The binder, a nanobody, covers a surface of helix, strand and loop on a bacterial PD(D/E)XK endonuclease domain-containing protein, where aliphatic and aromatic side chains lie among polar and charged ones. The complexes described here are modeled, and every binding outcome is a prediction drawn from them, not a measurement.

Target sequence: MVNTKMKLNNRQIGAVGVARVAGALFRNGYSVLVPMEDFGHGYDIVAEKDGVFFRIQVKTTAKAEDRKLHYRFMTCGGRDKKSAYTKARIDYIICWAMDEDLFWLLKPSDCRGPTKKLYPKTGSSWRIVNDL

Starting nanobody: QVQLVESGGGLVQAGGSLRLSCAASGFTPGIYVMAWFRRAPGKEREFVAAIQSLLGLTYYTDSVKGRFTISRDHAKNTVSLQMNSLRPEDTAVYYCARDDSPSGSLGEEDFAYWGQGTRVTVSA

Folding the sequences together gives this model.
């Protein structure tokens, strides 16, 4: 049954999100680098083009919260030293809603708490126009 | 040194099409958002559409969804706005804008660079 969705755990959902973002980066002419070491960097991938590097954290959620047509993402927000250290090591946060294939581009300074609510019907959500 | 130049404006009948272009020059490589804004007579400038360089993501204001398509040409460093099914309320001066340090906002104040504008008139 090809239309039956496989149940994914949170780690697998995150991996799908990183893959989705990497695919979009490739189509836009970026190289994608991943740390060989899996921890402590704050970012999931690095996009490179023409010698310029961008450290990217990818946050993924499977579907909208509470039928209110908003999405909640677990960002590295907060005011403690660990959160400040992590934010300093990230250039962009890309949030991806799996169910609608919607994206948000955030800077770490846009994240004030441990989660961020993002709305598909305000002026901040994005779609890929020329999906191949 | 940096410059944005719009072209492609003109007069068209309702239901017709126009393609606007914005040529960008002098910008350093990096992540950016390019957008179209418009100002109708007697009104404030409003957002129309945007495309970002990193993922090729697009966003449109509700009144143009399904009628307008923003795209970019990687090789020519241009952004285009294909405007189909034009209506008299689409009459405006259209401005190209660029944000070299993008976040999630698409307000007028988020864009540091602006073109001179190109006039679009849609007759009834």
């Amino acid at each position: 049954m090809v239309n039956t969705k496989m149940k994914l755990n949170n780690r697998q959902i995150g991996a799908v999100g990183v893959a989705r973002v990497a695919g979009a980066l490739f189509r836009n002419g970026y190289s994608v680098l991943v740390p060989m070491e899996d921890f402590g960097h704050g970012y999931d991938i690095v996009a490179e083009k023409d010698g310029v590097f961008f450290r990217i954290q990818v946050k993924t959620t499977a579907k909208a919260e509470d039928r209110k047509l908003h999405y909640r993402f677990m960002t590295c927000g907060g005011r403690d030293k660990k959160s400040a250290y992590t934010k300093a090591r990230i250039d962009y946060i890309i949030c991806w809603a799996m169910d609608e294939d919607l994206f948000w581009l955030l800077k770490p300074s846009d994240c004030r708490g441990p989660t961020k609510k993002l709305y598909p019907k305000t002026g901040s959500s994005w779609r890929i126009v020329n999906d191949l | 040194q940096v410059q944005l130049v719009e072209s492609g404006g003109g007069l068209v009948q309702a239901g017709g099409s126009l393609r606007l272009s914005c040529a960008a020059s002098g910008f350093t490589p990096g992540i950016y958002v390019m957008a179209w804004f418009r100002r109708a007579p007697g009104k404030e400038r409003e957002f129309v559409a945007a495309i970002q360089s990193l993922l090729g993501l697009t966003y449109y204001t509700d009144s143009v969804k399904g009628r307008f398509t923003i795209s970019r040409d990687h090789a020519k460093n241009t952004v285009s706005l294909q405007m189909n099914s034009l209506r008299p309320e689409d009459t405006a001066v259209y401005y190209c804008a660029r944000d070299d340090s993008p976040s999630g906002s698409l307000g007028e104040e988020d864009f540091a660079y602006w073109g001179q504008g190109t006039r679009v008139t849609v007759s009834a």

Numbering runs sequentially along each chain, without an antibody scheme. Every replacement is made in the binder, and each variant is compared with its parent, the best design so far.

## Variant 1: two isoleucines

In CDR2, Ser53 grazes target Asn28 and Tyr30, while Leu57 rests against target Phe103, Trp126, Arg127 and Ile128. What does p.Ser53Ile + p.Leu57Ile do?

Prediction: Computed binding goes down, and the parent stays. No reliable pose emerges to show which replacement is responsible.

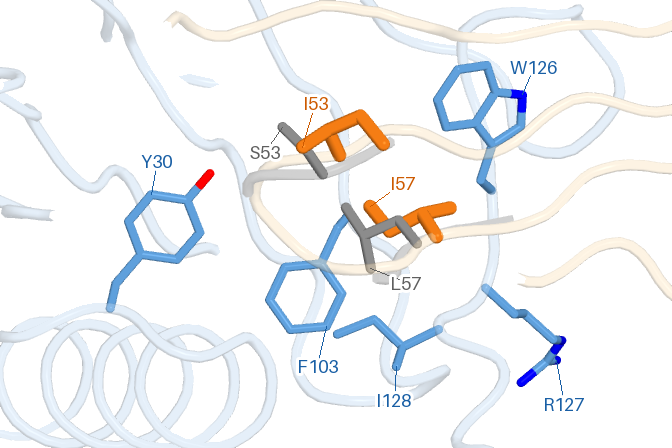
The sites of p.Ser53Ile + p.Leu57Ile near target Tyr30 and Trp126, with old side chains gray, new ones orange and target residues blue. In every panel, a dashed line is a polar contact in that particular model; the description keeps to bonds found in a majority of the models.

## Variant 2: valine and phenylalanine

CDR2 Leu55 sits against target Ala24, Leu25, Ile94 and Phe103, and CDR3 Leu106 against target Trp126. How does p.Leu55Val + p.Leu106Phe fare?

Prediction: This is a poorer predicted binder, with an uncertain pose. Valine may be too short to fill leucine's place, though neither replacement is isolated here.

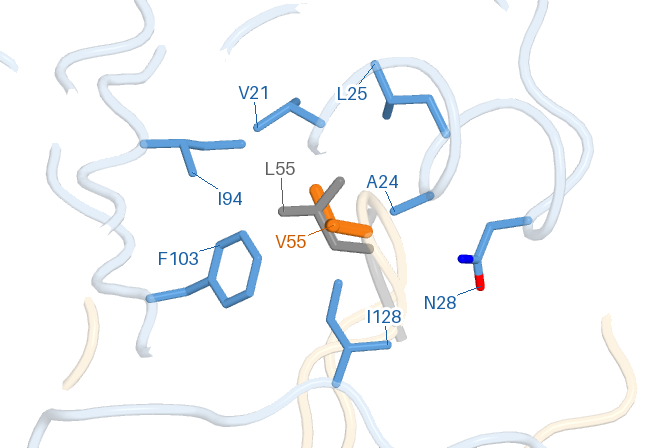
Replacement p.Leu55Val among target Ala24, Leu25, Ile94 and Phe103.

## Variant 3: serine and phenylalanine

Binder Leu57 and Leu106 both touch target Trp126. What follows from p.Leu57Ser + p.Leu106Phe?

Prediction: The pair is predicted to weaken binding and is dropped. The complex cannot be modeled confidently, but polar serine may suit its largely nonpolar surroundings poorly.

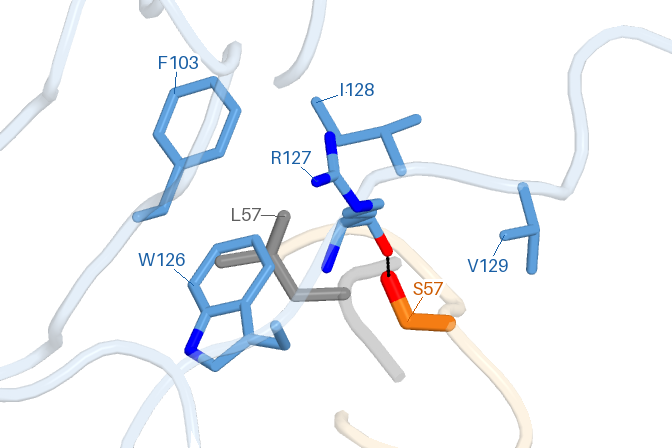
Replacement p.Leu57Ser beside target Phe103, Trp126 and Ile128.

## Variant 4: histidine and glutamate

CDR2 Tyr59 lies on target Thr122, Gly123 and Trp126; CDR3 Gly104 only brushes target Leu105, Gly123 and Ser124. What about p.Tyr59His + p.Gly104Glu?

Prediction: Computed binding goes up, making this the parent. His59 makes scant contact, but Glu104 meets target Leu106 and Asp110, hydrogen-bonds to the latter through its backbone, and forms a salt bridge with target Lys116. These gains may outweigh the like charge of Asp110.

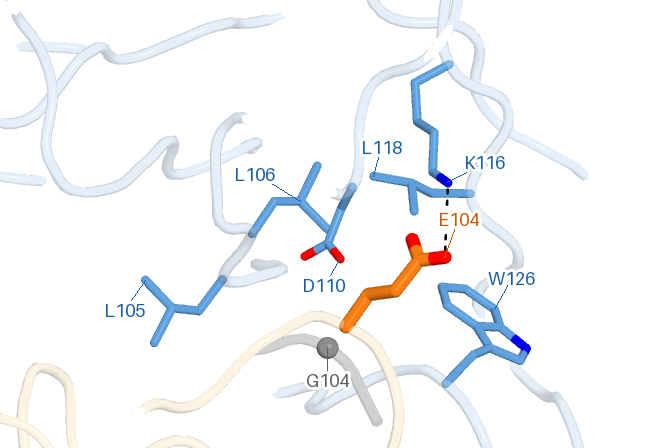
Replacement p.Gly104Glu with target Leu106, Asp110 and Lys116.

## Variant 5: positions 54, 55 and 105

CDR2 Leu54 contacts target Leu25, Tyr30 and Ile56, and its neighbor Leu55 contacts target Ala24, Leu25 and Ile94. CDR3 Ser105 has no steady partner. How does p.Leu54Val + p.Leu55Arg + p.Ser105Met compare?

Prediction: It is a far poorer predicted binder, without a dependable pose. Burying arginine's charge among nonpolar residues is one plausible cost.

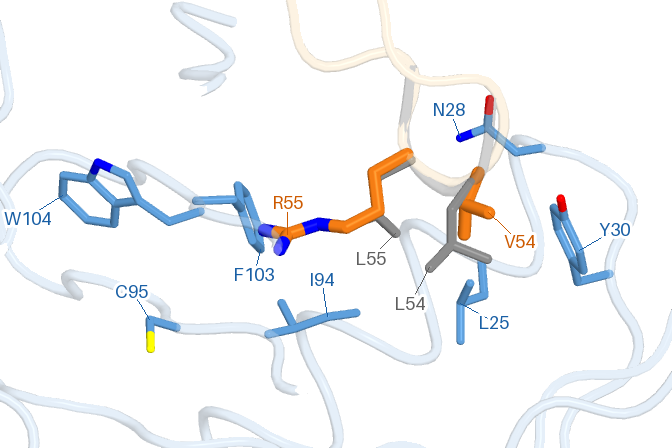
Replacements p.Leu54Val + p.Leu55Arg, laid onto the parent's pose, near target Leu25, Tyr30 and Ile94.

## Variant 6: one carbon fewer

CDR1 Ile31 leans on target Phe54 and Tyr92. Does p.Ile31Val matter?

Prediction: It is predicted to strengthen binding and is carried forward. Valine touches the same two rings, so the contacts do not explain the gain.

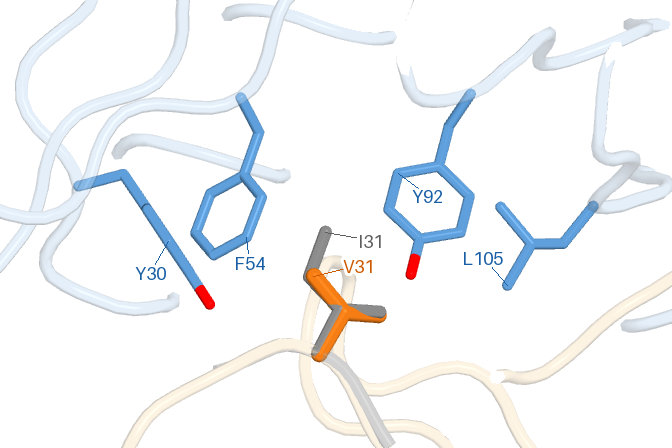
Replacement p.Ile31Val beside target Phe54 and Tyr92.

## Variant 7: positions 50, 59 and 101

In this parent, CDR2 Ala50 and His59 touch target Trp126, and His59 hydrogen-bonds to the backbone of target Ser125. CDR3 Ser101 hydrogen-bonds to target Lys107. What comes of p.Ala50Glu + p.His59Ile + p.Ser101Asp?

Prediction: Computed binding falls sharply. Asp101 gains a salt bridge to Lys107, but Glu50 finds no steady contact and Ile59 shifts to target Ser124. Binder Val33 and Gln52 also leave Trp126, suggesting that lost packing around this ring outweighs the new charge pair.

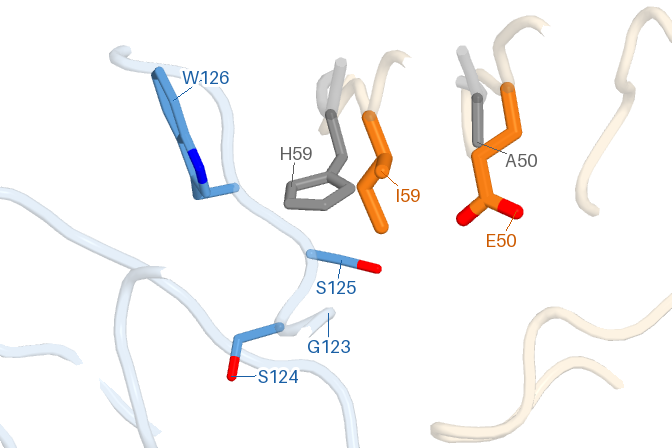
Replacements p.Ala50Glu + p.His59Ile near target Ser124 and Trp126.

## Variant 8: two aromatic side chains

Binder Leu55 occupies the patch around target Ile94, and CDR3 Ser103 touches target Lys107. What happens with p.Leu55Phe + p.Ser103Trp?

Prediction: Binding is predicted to weaken greatly. Either larger side chain might crowd the interface, but the pose is too uncertain to tell.

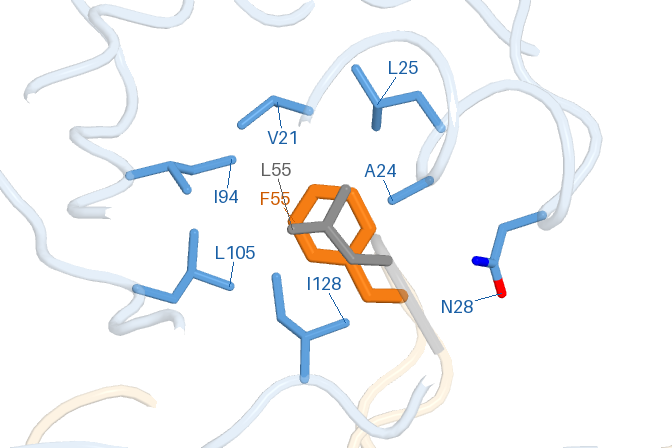
Replacement p.Leu55Phe among target Ala24, Leu25 and Ile94.

## Variant 9: removing a charge

Binder Glu104 pairs with target Lys116, and its backbone hydrogen-bonds to target Leu105, Asp110 and Ser124. What does p.Glu104Leu change?

Prediction: Computed binding is about the same, so glutamate stays. Leucine loses both the salt bridge and the repulsion from Asp110, keeps the bonds to Leu105 and Asp110, and adds packing against target Trp104, Leu118 and Ser124. The charge appears dispensable.

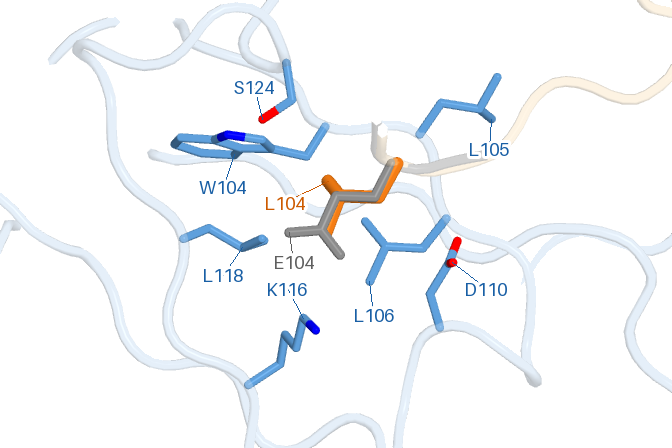
Replacement p.Glu104Leu with target Trp104, Asp110, Lys116 and Leu118.

## Variant 10: hydroxyl to amide

Binder Ser101 hydrogen-bonds to target Lys107 through both backbone and side chain. How does p.Ser101Asn fare?

Prediction: Predicted binding holds roughly level, and serine remains. Asparagine trades the backbone bond for packing against Lys107, apparently an even exchange.

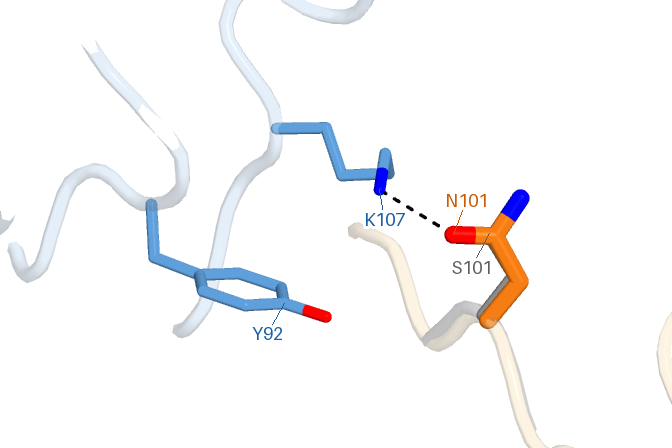
Replacement p.Ser101Asn near target Tyr92 and Lys107.

## Variant 11: histidine at 55

Binder Leu55 touches target Ala24, Leu25, Ile94 and Phe103, with a backbone hydrogen bond to target Asn28. What does p.Leu55His do alone?

Prediction: Computed binding drops steeply, and no trustworthy pose results. A flat, polar ring probably matches this hydrophobic patch badly.

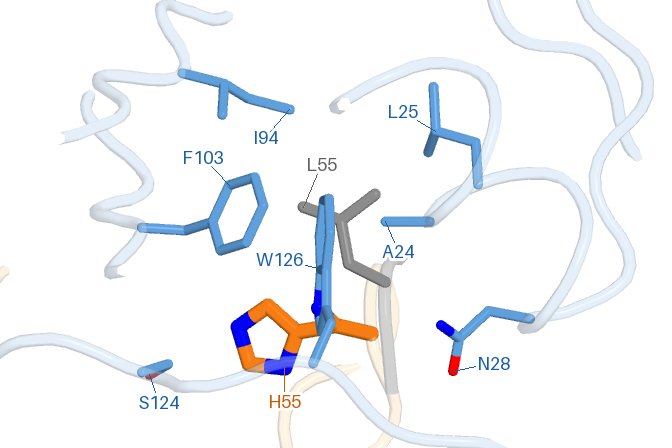
Replacement p.Leu55His among target Leu25, Asn28, Ile94 and Phe103.

## Variant 12: phenylalanine at 106

Binder Leu106 touches target Ser124 and Trp126, and its backbone hydrogen-bonds to that serine. What about p.Leu106Phe by itself?

Prediction: This better predicted binder becomes the parent. Phenylalanine keeps both partners without the hydrogen bond, and its ring may fit the tryptophan better. The losses in variants 2 and 3 therefore probably reflect the accompanying replacements, although the parent differs.

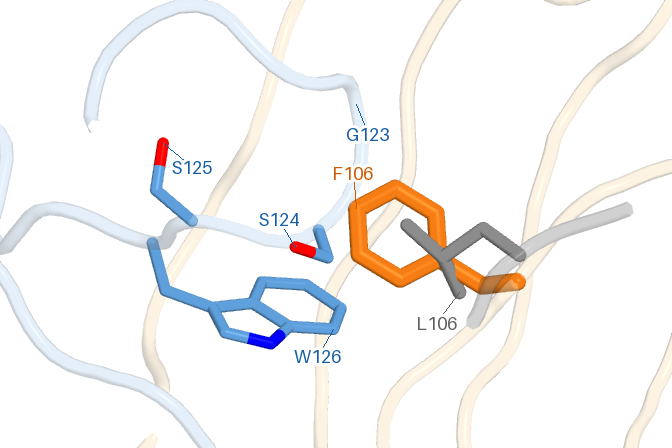
Replacement p.Leu106Phe beside target Ser124 and Trp126.

## Variant 13: glycine at 104

Binder Glu104 engages target Leu105, Leu106, Asp110 and Lys116. What follows from the reversal p.Glu104Gly?

Prediction: Computed binding goes down. Glycine only skims the surface, and binder Phe106 loses contact with target Ser124. Since leucine is tolerated at 104, a side chain that packs and steadies the backbone seems to be what counts.

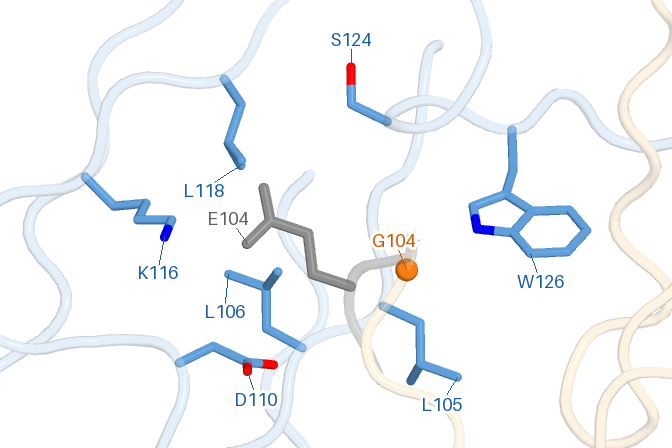
Replacement p.Glu104Gly with target Leu105, Asp110 and Lys116.

## Variant 14: three shorter side chains

Binder Leu57 touches target Phe103 and Trp126 through Ile128, binder Thr58 hydrogen-bonds to the backbone of target Arg127, and binder Glu104 pairs with target Lys116. How does p.Leu57Ala + p.Thr58Ala + p.Glu104Asp compare?

Prediction: Together they are predicted to strengthen binding, and all are kept. Ala57 loses only Phe103, Ala58 retains the bond between backbones, and Asp104 keeps the salt bridge. Binder Pro29 now touches target Asp50, while binder Gly30 and Ser53 hydrogen-bond to target Tyr30. The loops may settle better, but no single replacement can be credited.

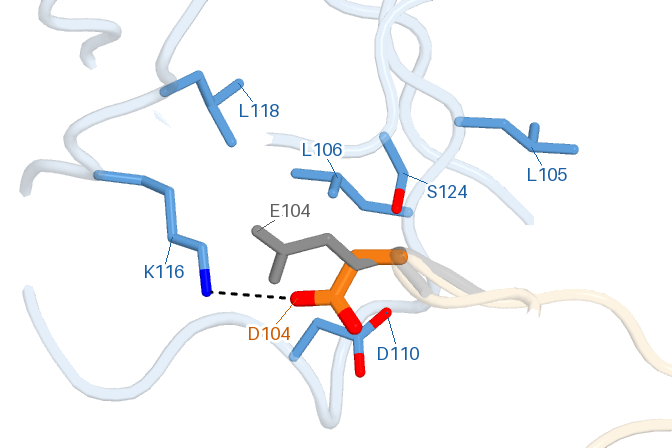
Replacement p.Glu104Asp with target Asp110, Lys116 and Ser124.

## Variant 15: a shorter amide

CDR2 Gln52 lies against target Trp126. Does p.Gln52Asn make a difference?

Prediction: Computed binding hardly moves, and the parent stays. Asparagine still reaches the ring, which may suffice despite small rearrangements nearby.

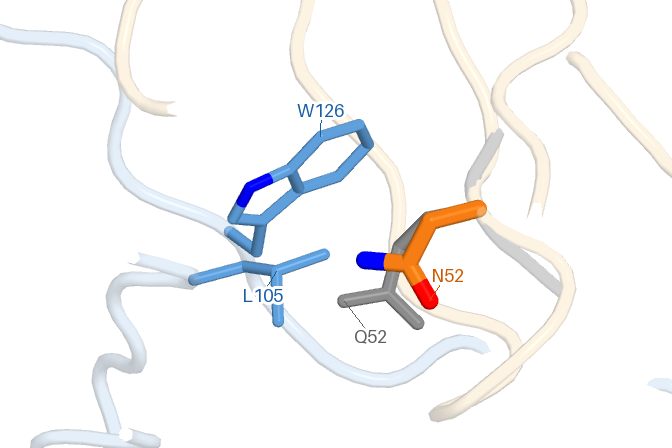
Replacement p.Gln52Asn near target Leu105 and Trp126.

## Variant 16: positions 31 and 54

Binder Val31 meets target Phe54 and Tyr92; binder Leu54 meets target Leu25, Tyr30, Ile56 and Ile94. What happens with p.Val31Ile + p.Leu54Phe?

Prediction: The result is a much poorer predicted binder that cannot be placed reliably. Isoleucine undoes an earlier gain, and phenylalanine may overfill leucine's space.

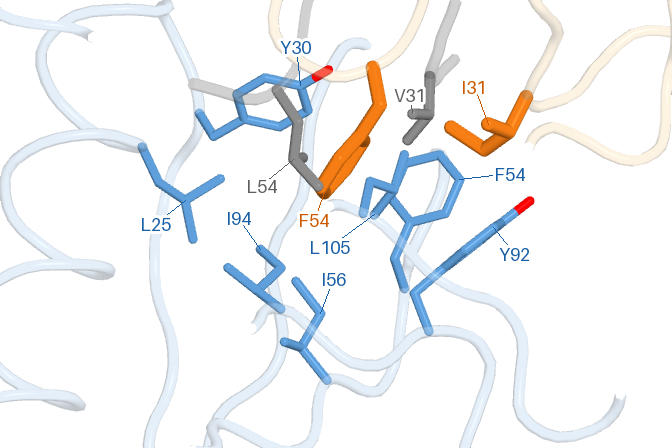
Replacements p.Val31Ile + p.Leu54Phe among target Tyr30, Phe54, Ile56 and Tyr92.

## Variant 17: tyrosine at 59

Binder His59 touches target Trp126 and hydrogen-bonds to the backbone of target Ser125. What does p.His59Tyr do?

Prediction: It is predicted to weaken binding, so histidine stays. Tyrosine contacts target Gly123 and Trp126 but lacks the Ser125 bond, and binder Gly56 loses its bond to target Asn28. Those losses may explain the decline.

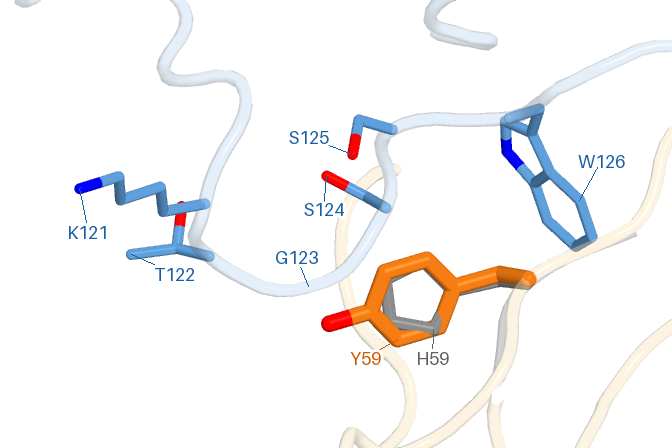
Replacement p.His59Tyr beside target Gly123, Ser125 and Trp126.

## Variant 18: positions 50, 53 and 101

Binder Ala50 touches target Trp126, while binder Ser53 and Ser101 hydrogen-bond to target Tyr30 and Lys107, respectively. How does p.Ala50Gly + p.Ser53Leu + p.Ser101Trp fare?

Prediction: Computed binding goes far down. Gly50 and Leu53 scarcely reach the target, and Trp101 merely rests on Lys107. Lost hydrogen bonds and looser CDR2 packing probably both contribute.

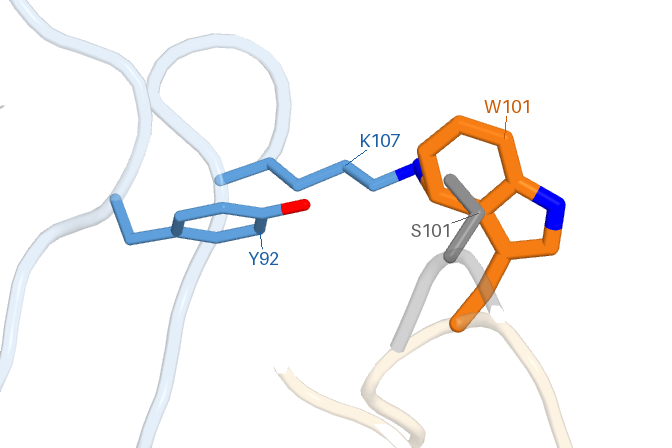
Replacement p.Ser101Trp near target Tyr92 and Lys107.

## What this target wants

The best design is variant 14, a far better predicted binder than the start, with a confidently modeled interface. It carries p.Ile31Val + p.Leu57Ala + p.Thr58Ala + p.Tyr59His + p.Gly104Asp + p.Leu106Phe.

Final sequence: QVQLVESGGGLVQAGGSLRLSCAASGFTPGVYVMAWFRRAPGKEREFVAAIQSLLGAAHYTDSVKGRFTISRDHAKNTVSLQMNSLRPEDTAVYYCARDDSPSDSFGEEDFAYWGQGTRVTVSA

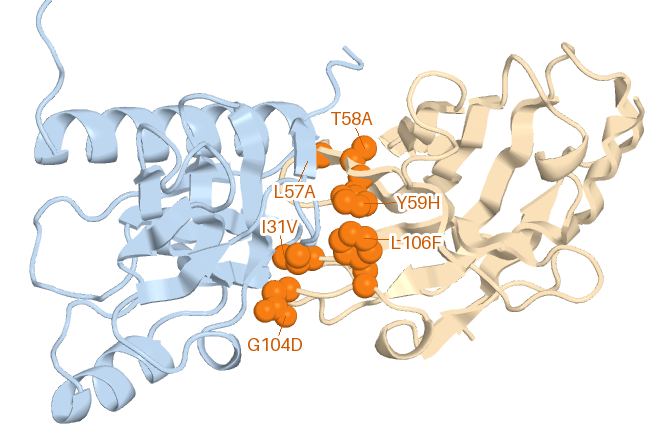
The final complex, with the target pale blue, the binder pale orange and side chains that differ from the start as orange spheres.

The predictions favor leucines at binder positions 54 and 55, on the hydrophobic patch around target Ile94, and valine at 31 against target Phe54 and Tyr92. They favor surrounding target Trp126 with binder Val33, Ala50, His59, Phe106 and an amide at 52. Alanines suffice at 57 and 58, where the binder's backbone pairs with that of target Arg127.

At the polar edges, the favored design has a small hydrogen-bonding residue at binder positions 53 and 101, and a side chain at 104 that reaches target Leu106 and Asp110; either an acid or leucine appears to serve there. The predictions argue against glycine at 104, tyrosine at 59 and histidine at 55. Less certainly, since the evidence comes from combined replacements, they also discourage other departures from the two leucines and anything that strips packing from target Trp126.